# A nanobody on the strands and loops of a DUF3876 domain

The surface covered by this nanobody lay on a DUF3876 domain-containing protein from Bacteroidales. It consisted of a nonpolar patch of strand residues, bordered by loops that offered a lysine, a tyrosine and exposed backbone, with a glutamate nearby. All the structures and outcomes described here came from computation, and none from experiment.

Target sequence: MYRKEYIPAQAVDSNFRMADLQGRWKNSFGSPEVEVVRSGHGYRITYSYKTGVSITTRLFRYGGTVFFNLYGWIAIYYDPLRDVLTLSTEGDYYRVED

Starting nanobody: QVQLQESGGGLVQAGGSLRLSCAASGSFFNIIFSGWYRQAPGKEREFVAAIIGGRLIIYADSVKGRFTISRDNAKNTVYLQMNSLKPEDTAVYYCAVERRGRSGEVYWGQGTQVTVSS

The two are predicted to dock like this:
């Protein structure tokens, strides 16, 4: 059986701006914290491990879907009503401090 | 509850090689980071190498091309092959593991001394 994918019950479409994703986010399952920042004309996501290592890569948006490649393609979903970020490989993230 | 035990350190001439091992015991599942740090006397602990998400490998610039990290999942053991050793590599080497969990589960070994003579 291959890895579990986390997909919101309803499709969260393009009813948000990339700027809405900015900030620091914490996962309820203890996955690495993530931060989304604007970098030039685009956006980048940073994974931070508790050991002190961080990894940063570019975000892409095509259609209503946001994604990035770290160790495979990872989709990002956002629910602006609940302010919840969902990574397809890690599950739900909640905004930290702001 | 993960216990880590490093081995394989020792004294070696510059240009030589050593292979460090970090054997894990206890509840060793959901590991999202496995890696090595080192600390020389009077210096801050510094990152050396890591395996992230079980497949992405990252090295500090100072060791890239000389050190190779690997992991044997069946034995829950992380290795650091150190080639072309330099006196600047002299340090206590620590294994570090992060397990996904609610309370920040980072585990460190006790360290193994590596001494590289010129």
């Amino acid at each position: 059986m291959y890895r579990k994918e986390y997909i919101p019950a309803q499709a969260v479409d393009s009813n948000f701006r990339m700027a809405d994703l900015q900030g620091r986010w914490k996962n309820s399952f203890g996955s690495p914290e993530v931060e989304v920042v604007r970098s030039g004309h685009g956006y980048r996501i940073t994974y931070s491990y508790k050991t002190g290592v961080s990894i940063t890569t570019r975000l892409f948006r095509y259609g209503g879907t946001v994604f990035f490649n770290l160790y495979g393609w990872i989709a990002i979903y956002y629910d602006p009503l609940r302010d919840v970020l969902t990574l397809s490989t890690e599950g739900d993230y909640y905004r930290v401090e702001d | 509850q993960v216990q880590l035990q490093e081995s394989g350190g020792g004294l070696v001439q510059a240009g030589g090689s050593l292979r460090l091992s970090c054997a894990a015991s206890g509840s060793f599942f959901n590991i999202i980071f496995s890696g090595w740090y080192r600390q020389a006397p009077g210096k801050e602990r510094e990152f050396v190498a890591a395996i992230i998400g079980g497949r992405l490998i990252i090295y500090a610039d100072s060791v890239k091309g000389r050190f190779t990290i690997s992991r044997d999942n069946a034995k829950n053991t992380v290795y650091l092959q150190m080639n072309s050793l330099k006196p600047e590599d002299t340090a206590v080497y620590y294994c570090a593991v992060e397990r996904r969990g609610r309370s920040g589960e980072v585990y460190w070994g006790q360290g193994t001394q590596v001494t590289v003579s010129s």

Residues are numbered sequentially along each chain, not by an antibody scheme. In the starting model, the binder's I32 and F33 in CDR1, F47 in the framework, and I52, L56 and I58 in CDR2 covered the target's P32, Y49, T51, V53, I55 and L70. Framework Y37 hydrogen-bonded to the backbone of target T51, and R55 in CDR2 to that of target Y71. From CDR3, E98 formed a salt bridge with target K50, and R100 formed one with target E90. Each step changed the running best, initially this design, and was compared with it.

## The nonpolar patch and the lysine beside it

The predicted consequence of the first step, E98P + G101T, was greatly weakened binding. Binder E98 had rested against target Y49 and K50, engaging both the charge and the backbone of the lysine, whereas G101 only grazed target F29 and G30. The variant had no reliable docked position. Proline lacks both the charge and an amide hydrogen, which made it the likelier cause, though the swaps were not separated.

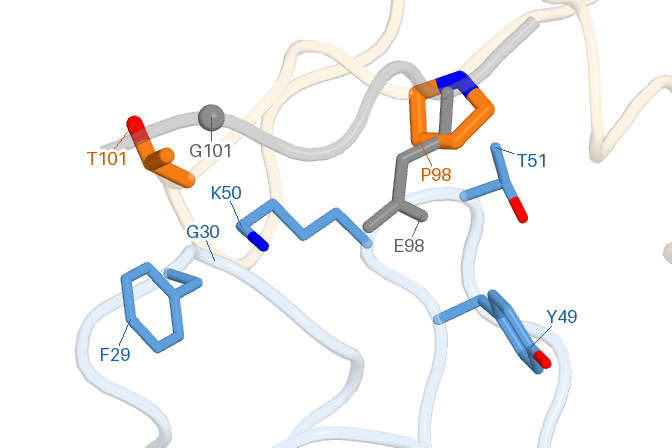
E98P + G101T laid onto the earlier pose near target F29, G30, Y49 and K50, with old side chains gray, new ones orange and target residues blue. In every panel, a dashed line is a polar contact in that particular model; the description keeps to bonds found in a majority of the models.

I52Y fell far below the running best in the prediction. The binder's isoleucine had lain against target Y49 and I55, and with tyrosine the complex could not be placed with confidence. The space probably suited a compact aliphatic group better than a long, rigid ring.

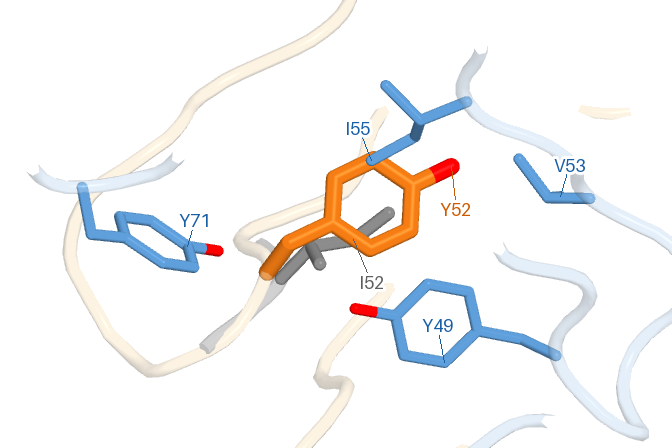
I52Y beside target Y49, V53, I55 and Y71.

L56N + E98P + E105R was a large computed setback, with no dependable binding geometry. It put a polar amide where binder L56 had met target L70, again removed the partner of target K50, and set a positive charge near that lysine. Any of these could have contributed.

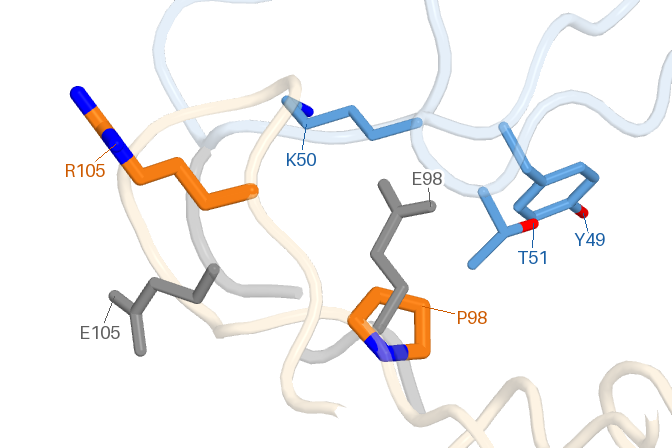
E98P and E105R laid onto the earlier pose near target Y49, K50 and T51.

With R55L + I58Q + E98W, the binder was predicted to be much looser than the running best. No trustworthy pose emerged. The swaps removed the side chain at target Y71, made the contact with target I55 polar, and replaced the acid at target K50 with a bulky neutral ring, so the loss had several plausible sources.

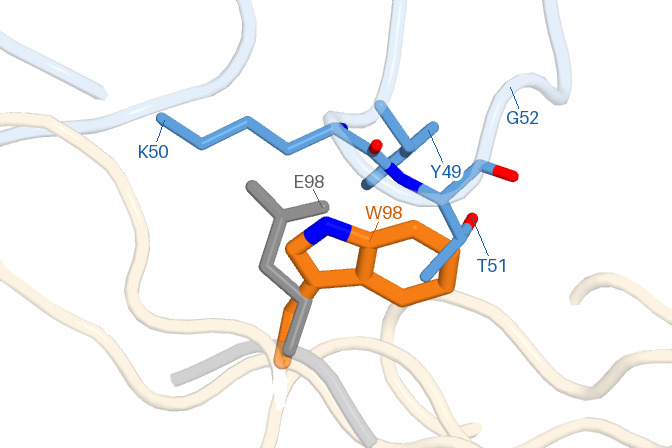
E98W laid onto the earlier pose near target Y49, K50, T51 and G52.

I32F yielded a far looser binder in the model. Binder I32 had fitted against target P32 and Y49, and the phenylalanine variant found no convincing placement. Since both side chains are nonpolar, this single swap suggested that size and shape mattered here as well as hydrophobicity.

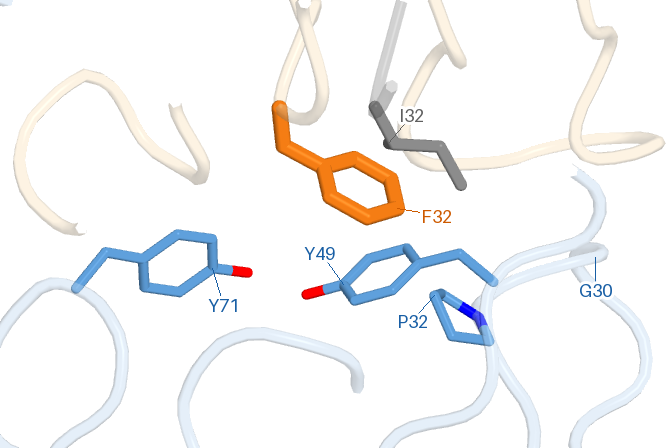
I32F beside target G30, P32, Y49 and Y71.

The I58L + E98Y + G101H combination sharply reduced predicted affinity, and its docking was uncertain. Leucine reshaped the contact with target I55, histidine added bulk near target F29 and G30, and tyrosine could not form a salt bridge with target K50. Their separate costs were unknown.

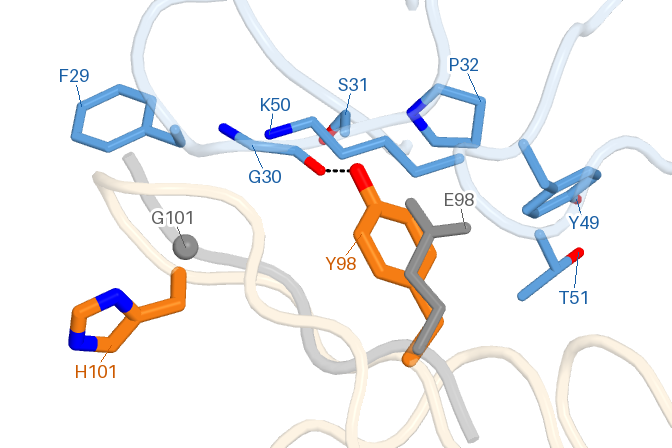
E98Y and G101H near target F29, G30, Y49 and K50.

I32V + F33W + G104R was expected to weaken binding greatly. Valine shortened the side chain at target P32 and Y49, tryptophan enlarged the ring that had covered target Y49, T51 and V53, and arginine brought positive charge toward target K50. Without a credible pose, a disturbed CDR1 fit remained only a possible explanation.

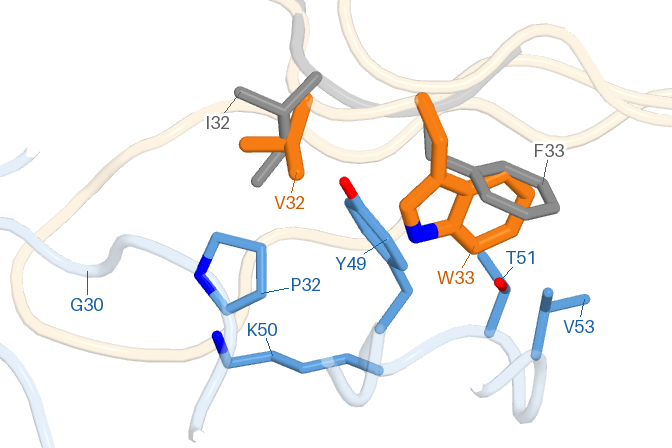
F33W and I32V laid onto the earlier pose near target P32, Y49, T51 and V53.

F33G + I52V + E98R also stood far below the running best in the calculation, with no settled complex. Together, the swaps stripped nonpolar surface from around target Y49 and reversed the charge facing target K50. The starting design remained the running best.

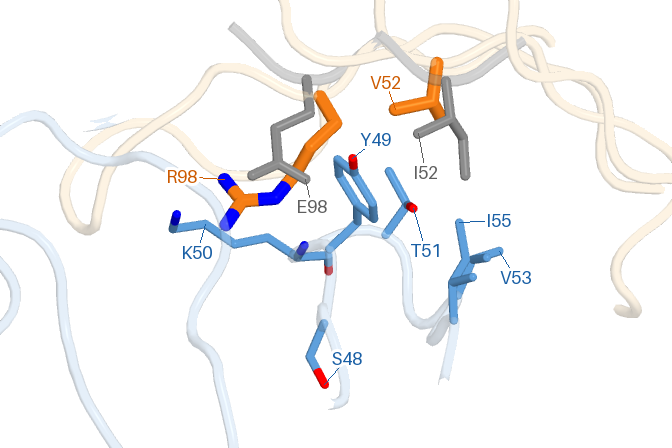
E98R and I52V laid onto the earlier pose near target Y49, K50, V53 and I55.

## CDR2 and the strand face

I52L + R55A + R102P was a predicted improvement and became the running best. Binder L52 kept the packing against target Y49 and I55. A55 gave up the arginine's contacts with target Y71, which showed that they were dispensable in this combination. P102 only skimmed target S28 and F29. The contacts did not explain the gain; a better leucine fit or a stiffer CDR3 was possible, but no swap was tested alone.

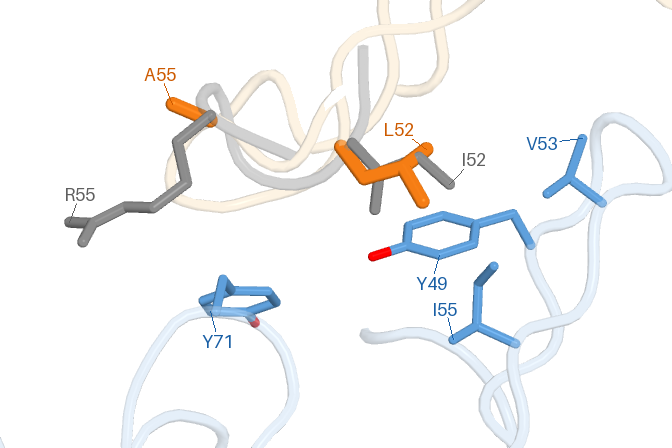
I52L and R55A near target Y49, V53, I55 and Y71.

With F33L + I58Q, binding was likely much looser than in the running best, and the model gave no firm pose. The binder lost its aromatic ring over target Y49, T51 and V53 and gained an amide against target I55. Both changes plausibly left the nonpolar patch less well covered.

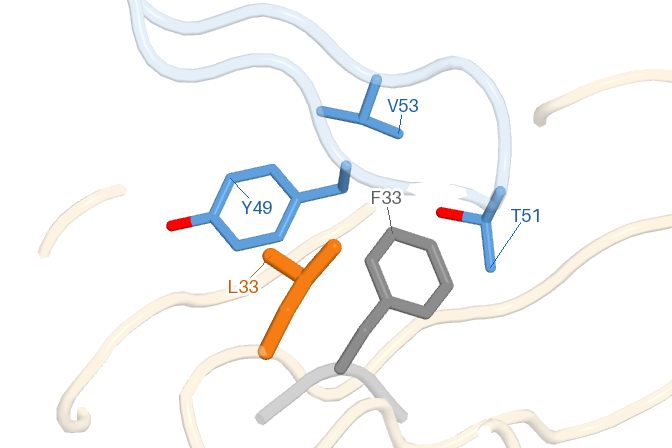
F33L beside target Y49, T51 and V53.

## CDR3 and the neighbouring target loop

F29S + G101T yielded a tighter modelled binder and was carried forward. The binder's own position 29, in CDR1, had no lasting target contact before or after. In CDR3, G101 had by then formed a backbone hydrogen bond with the target's F29, and T101 extended this pairing to target G30. Threonine may have steadied the loop, though the serine's share was unknown. G101T had also been part of the first step, so a poor combination had concealed an acceptable swap.

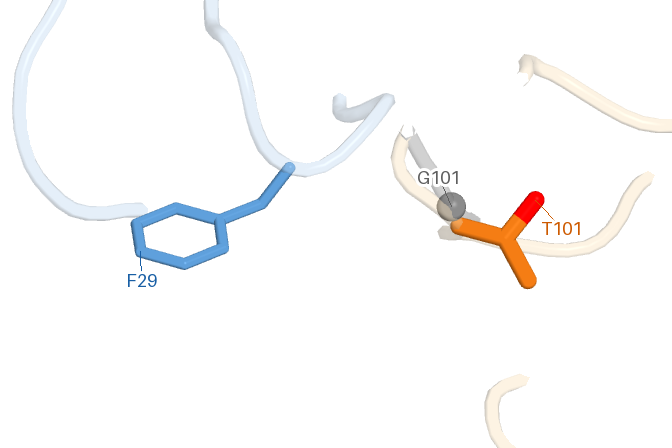
G101T beside target F29.

The T101Q + G104W pair greatly reduced computed affinity and left the docking unresolved. Glutamine replaced the branched residue whose backbone paired with target F29 and G30, and tryptophan replaced a glycine at the edge of target K50. Crowding or an altered loop shape could have been responsible.

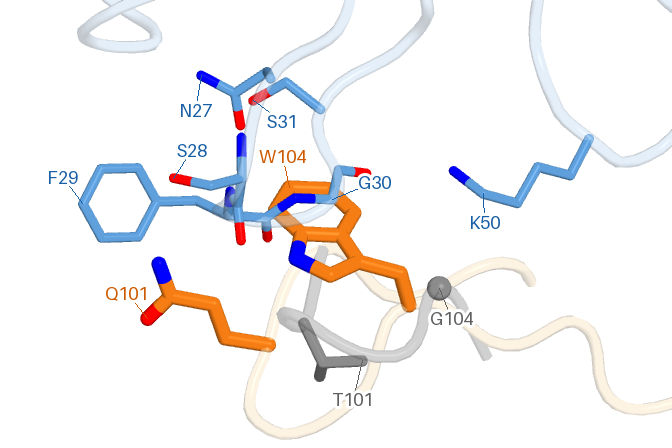
G104W and T101Q laid onto the earlier pose near target S28, F29, G30 and K50.

The predicted consequence of E98Q + T101G + P102R was much weaker binding, this time with a pose that could be read. Binder Q98 kept the packing on target Y49 and K50 and the hydrogen bond to the lysine's backbone, but lost the salt bridge. G101 no longer paired with target G30, and R102 only brushed target S28. Binder R100 also lost its packing on target F29 and S31, and L52 its contact with target Y71. The lost charge and a more flexible CDR3 may both have mattered.

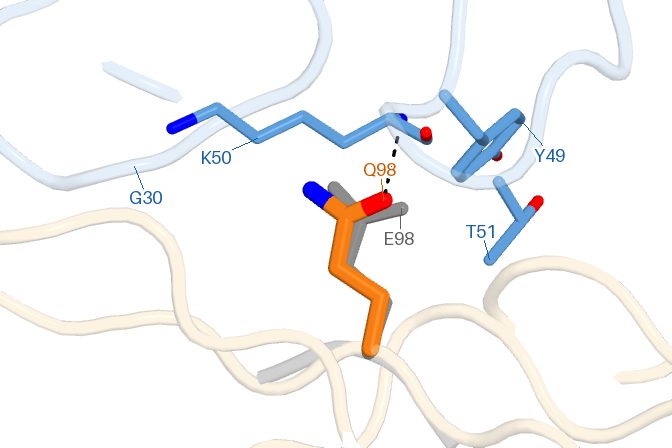
E98Q near target G30, Y49, K50 and T51.

## Around the target's two tyrosines

F33W + L52N + L56V fell far short of the running best in the prediction and could not be docked reliably. Binder L52 had been touching target Y49, I55 and Y71, and L56 had been touching target L70 and Y71. Making one polar and the other shorter, while enlarging F33, probably disrupted the fit across the patch.

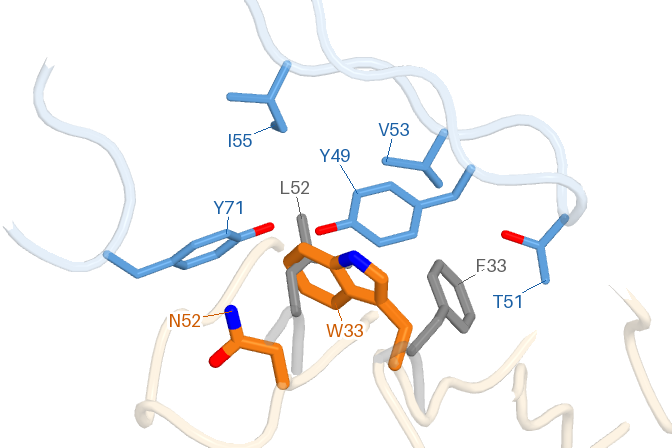
F33W and L52N laid onto the earlier pose near target Y49, V53, I55 and Y71.

G53N was a computed improvement and became the running best. The binder's glycine had scarcely reached target Y49 and Y71, whereas asparagine hydrogen-bonded to both and lay against Y71. Binder E98 gained a bond to the backbone of target T51, while L52 and L56 released target Y71 and T101 lost its bond to target G30. Since this swap came alone, the net gain belonged to it, probably because a small amide can both donate and accept hydrogen bonds near tyrosines.

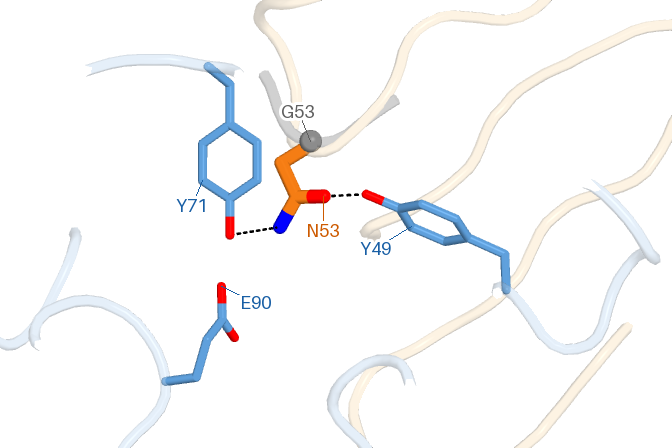
G53N beside target Y49, Y71 and E90.

With P102K + G104R, binding was likely on par with the running best, and the pair was not kept. Binder K102 stayed marginal to target S28 and F29. R104 packed against target G30 and K50 and bonded to the backbone of target S48, but E98 lost its salt bridge with K50 and its bond to target T51. Gains and losses appeared to cancel, so the salt bridge was not indispensable in every setting.

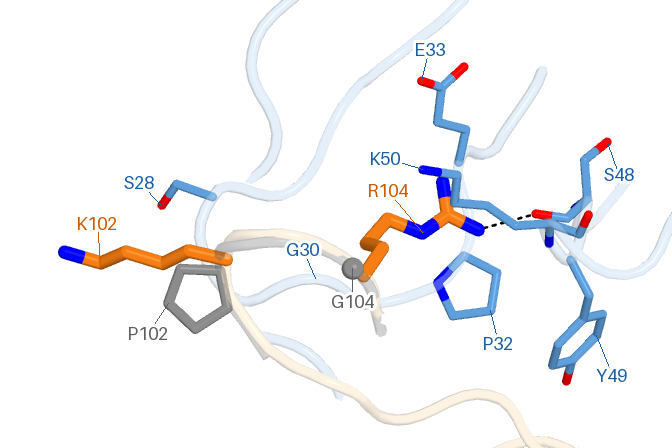
G104R and P102K near target S28, G30, S48 and K50.

L52V + N53G yielded a looser predicted binder. Binder V52 still met target Y49 but no longer reached target I55, and G53 forfeited the hydrogen bonds to the tyrosines. T101 regained its bond to target G30, while E98 lost its bond to target T51. Undoing G53N could by itself account for a decline, so the cost of valine was uncertain.

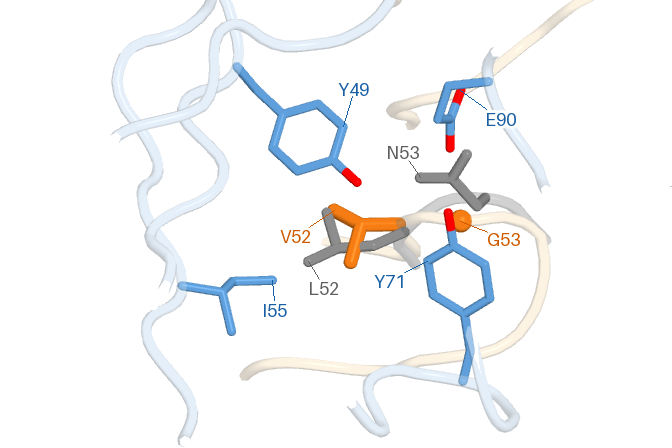
N53G and L52V near target Y49, I55 and Y71.

The G54A swap was neutral for predicted affinity and was not adopted. Neither residue at this CDR2 position held a persistent contact with the target, so the added methyl group apparently had little to gain or disturb.

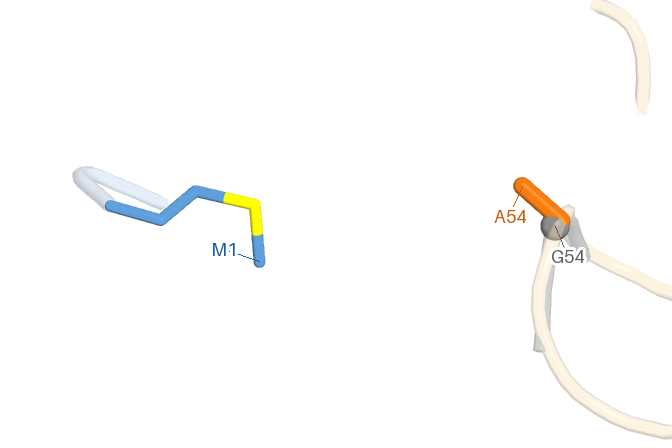
G54A with target M1.

L52N greatly weakened modelled binding. The asparagine hydrogen-bonded to target Y49 but abandoned the leucine's packing on Y49 and I55. Its neighbour, binder N53, lost its contacts with both tyrosines, and new contacts from binder A55 to target Y71 and from L56 to target I55 and Y71 did not compensate. The amide that had helped at position 53 thus did harm one residue away, probably because position 52 faced a nonpolar surface.

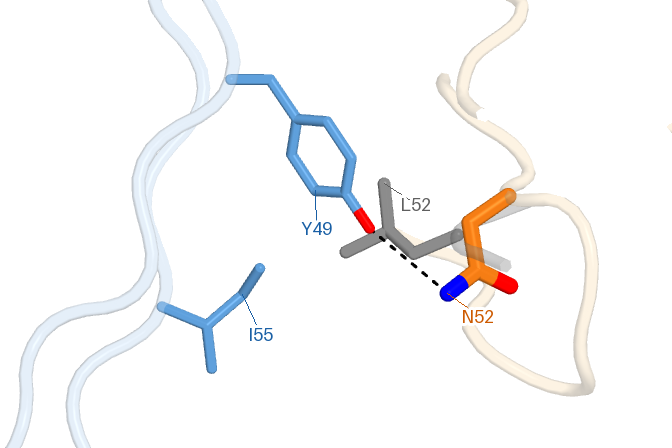
L52N beside target Y49 and I55.

## The interface as a whole

The best design overall carried F29S + I52L + G53N + R55A + G101T + R102P. It was predicted to bind far better than the starting nanobody, with a confidently modelled interface.

Final nanobody: QVQLQESGGGLVQAGGSLRLSCAASGSFSNIIFSGWYRQAPGKEREFVAAILNGALIIYADSVKGRFTISRDNAKNTVYLQMNSLKPEDTAVYYCAVERRTPSGEVYWGQGTQVTVSS

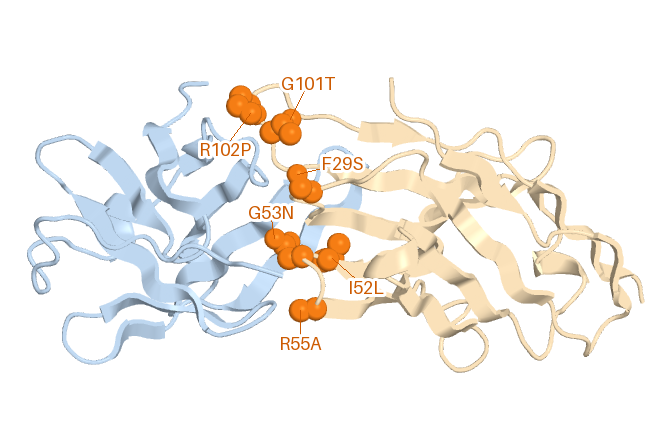
The final complex, with the target pale blue, the binder pale orange and side chains that differ from the start as orange spheres.

The predictions favored closely fitted nonpolar cover for the target's Y49, V53 and I55 and their surroundings: isoleucine at binder position 32, phenylalanine at 33, and leucine or isoleucine at 52. Binder L56 and I58 completed this cover, although they, like F33, were changed only in combinations. Beside it, the predictions favored asparagine at 53 to engage target Y49 and Y71.

In CDR3, the favored arrangement was glutamate at 98 facing target K50 and threonine at 101 pairing through its backbone with target F29. Every replacement of E98 fared badly in the model, but none was tested alone. Binder R100 at target E90, Y37 at target T51, F47 at target V53 and V106 at target K50 held their contacts in the final design and were never varied. Binder positions 29, 54, 55 and 102 had more latitude. The clearest things to avoid were an aromatic ring at 32 or 52 and a polar side chain at 52, where a new hydrogen bond did not make up for lost packing.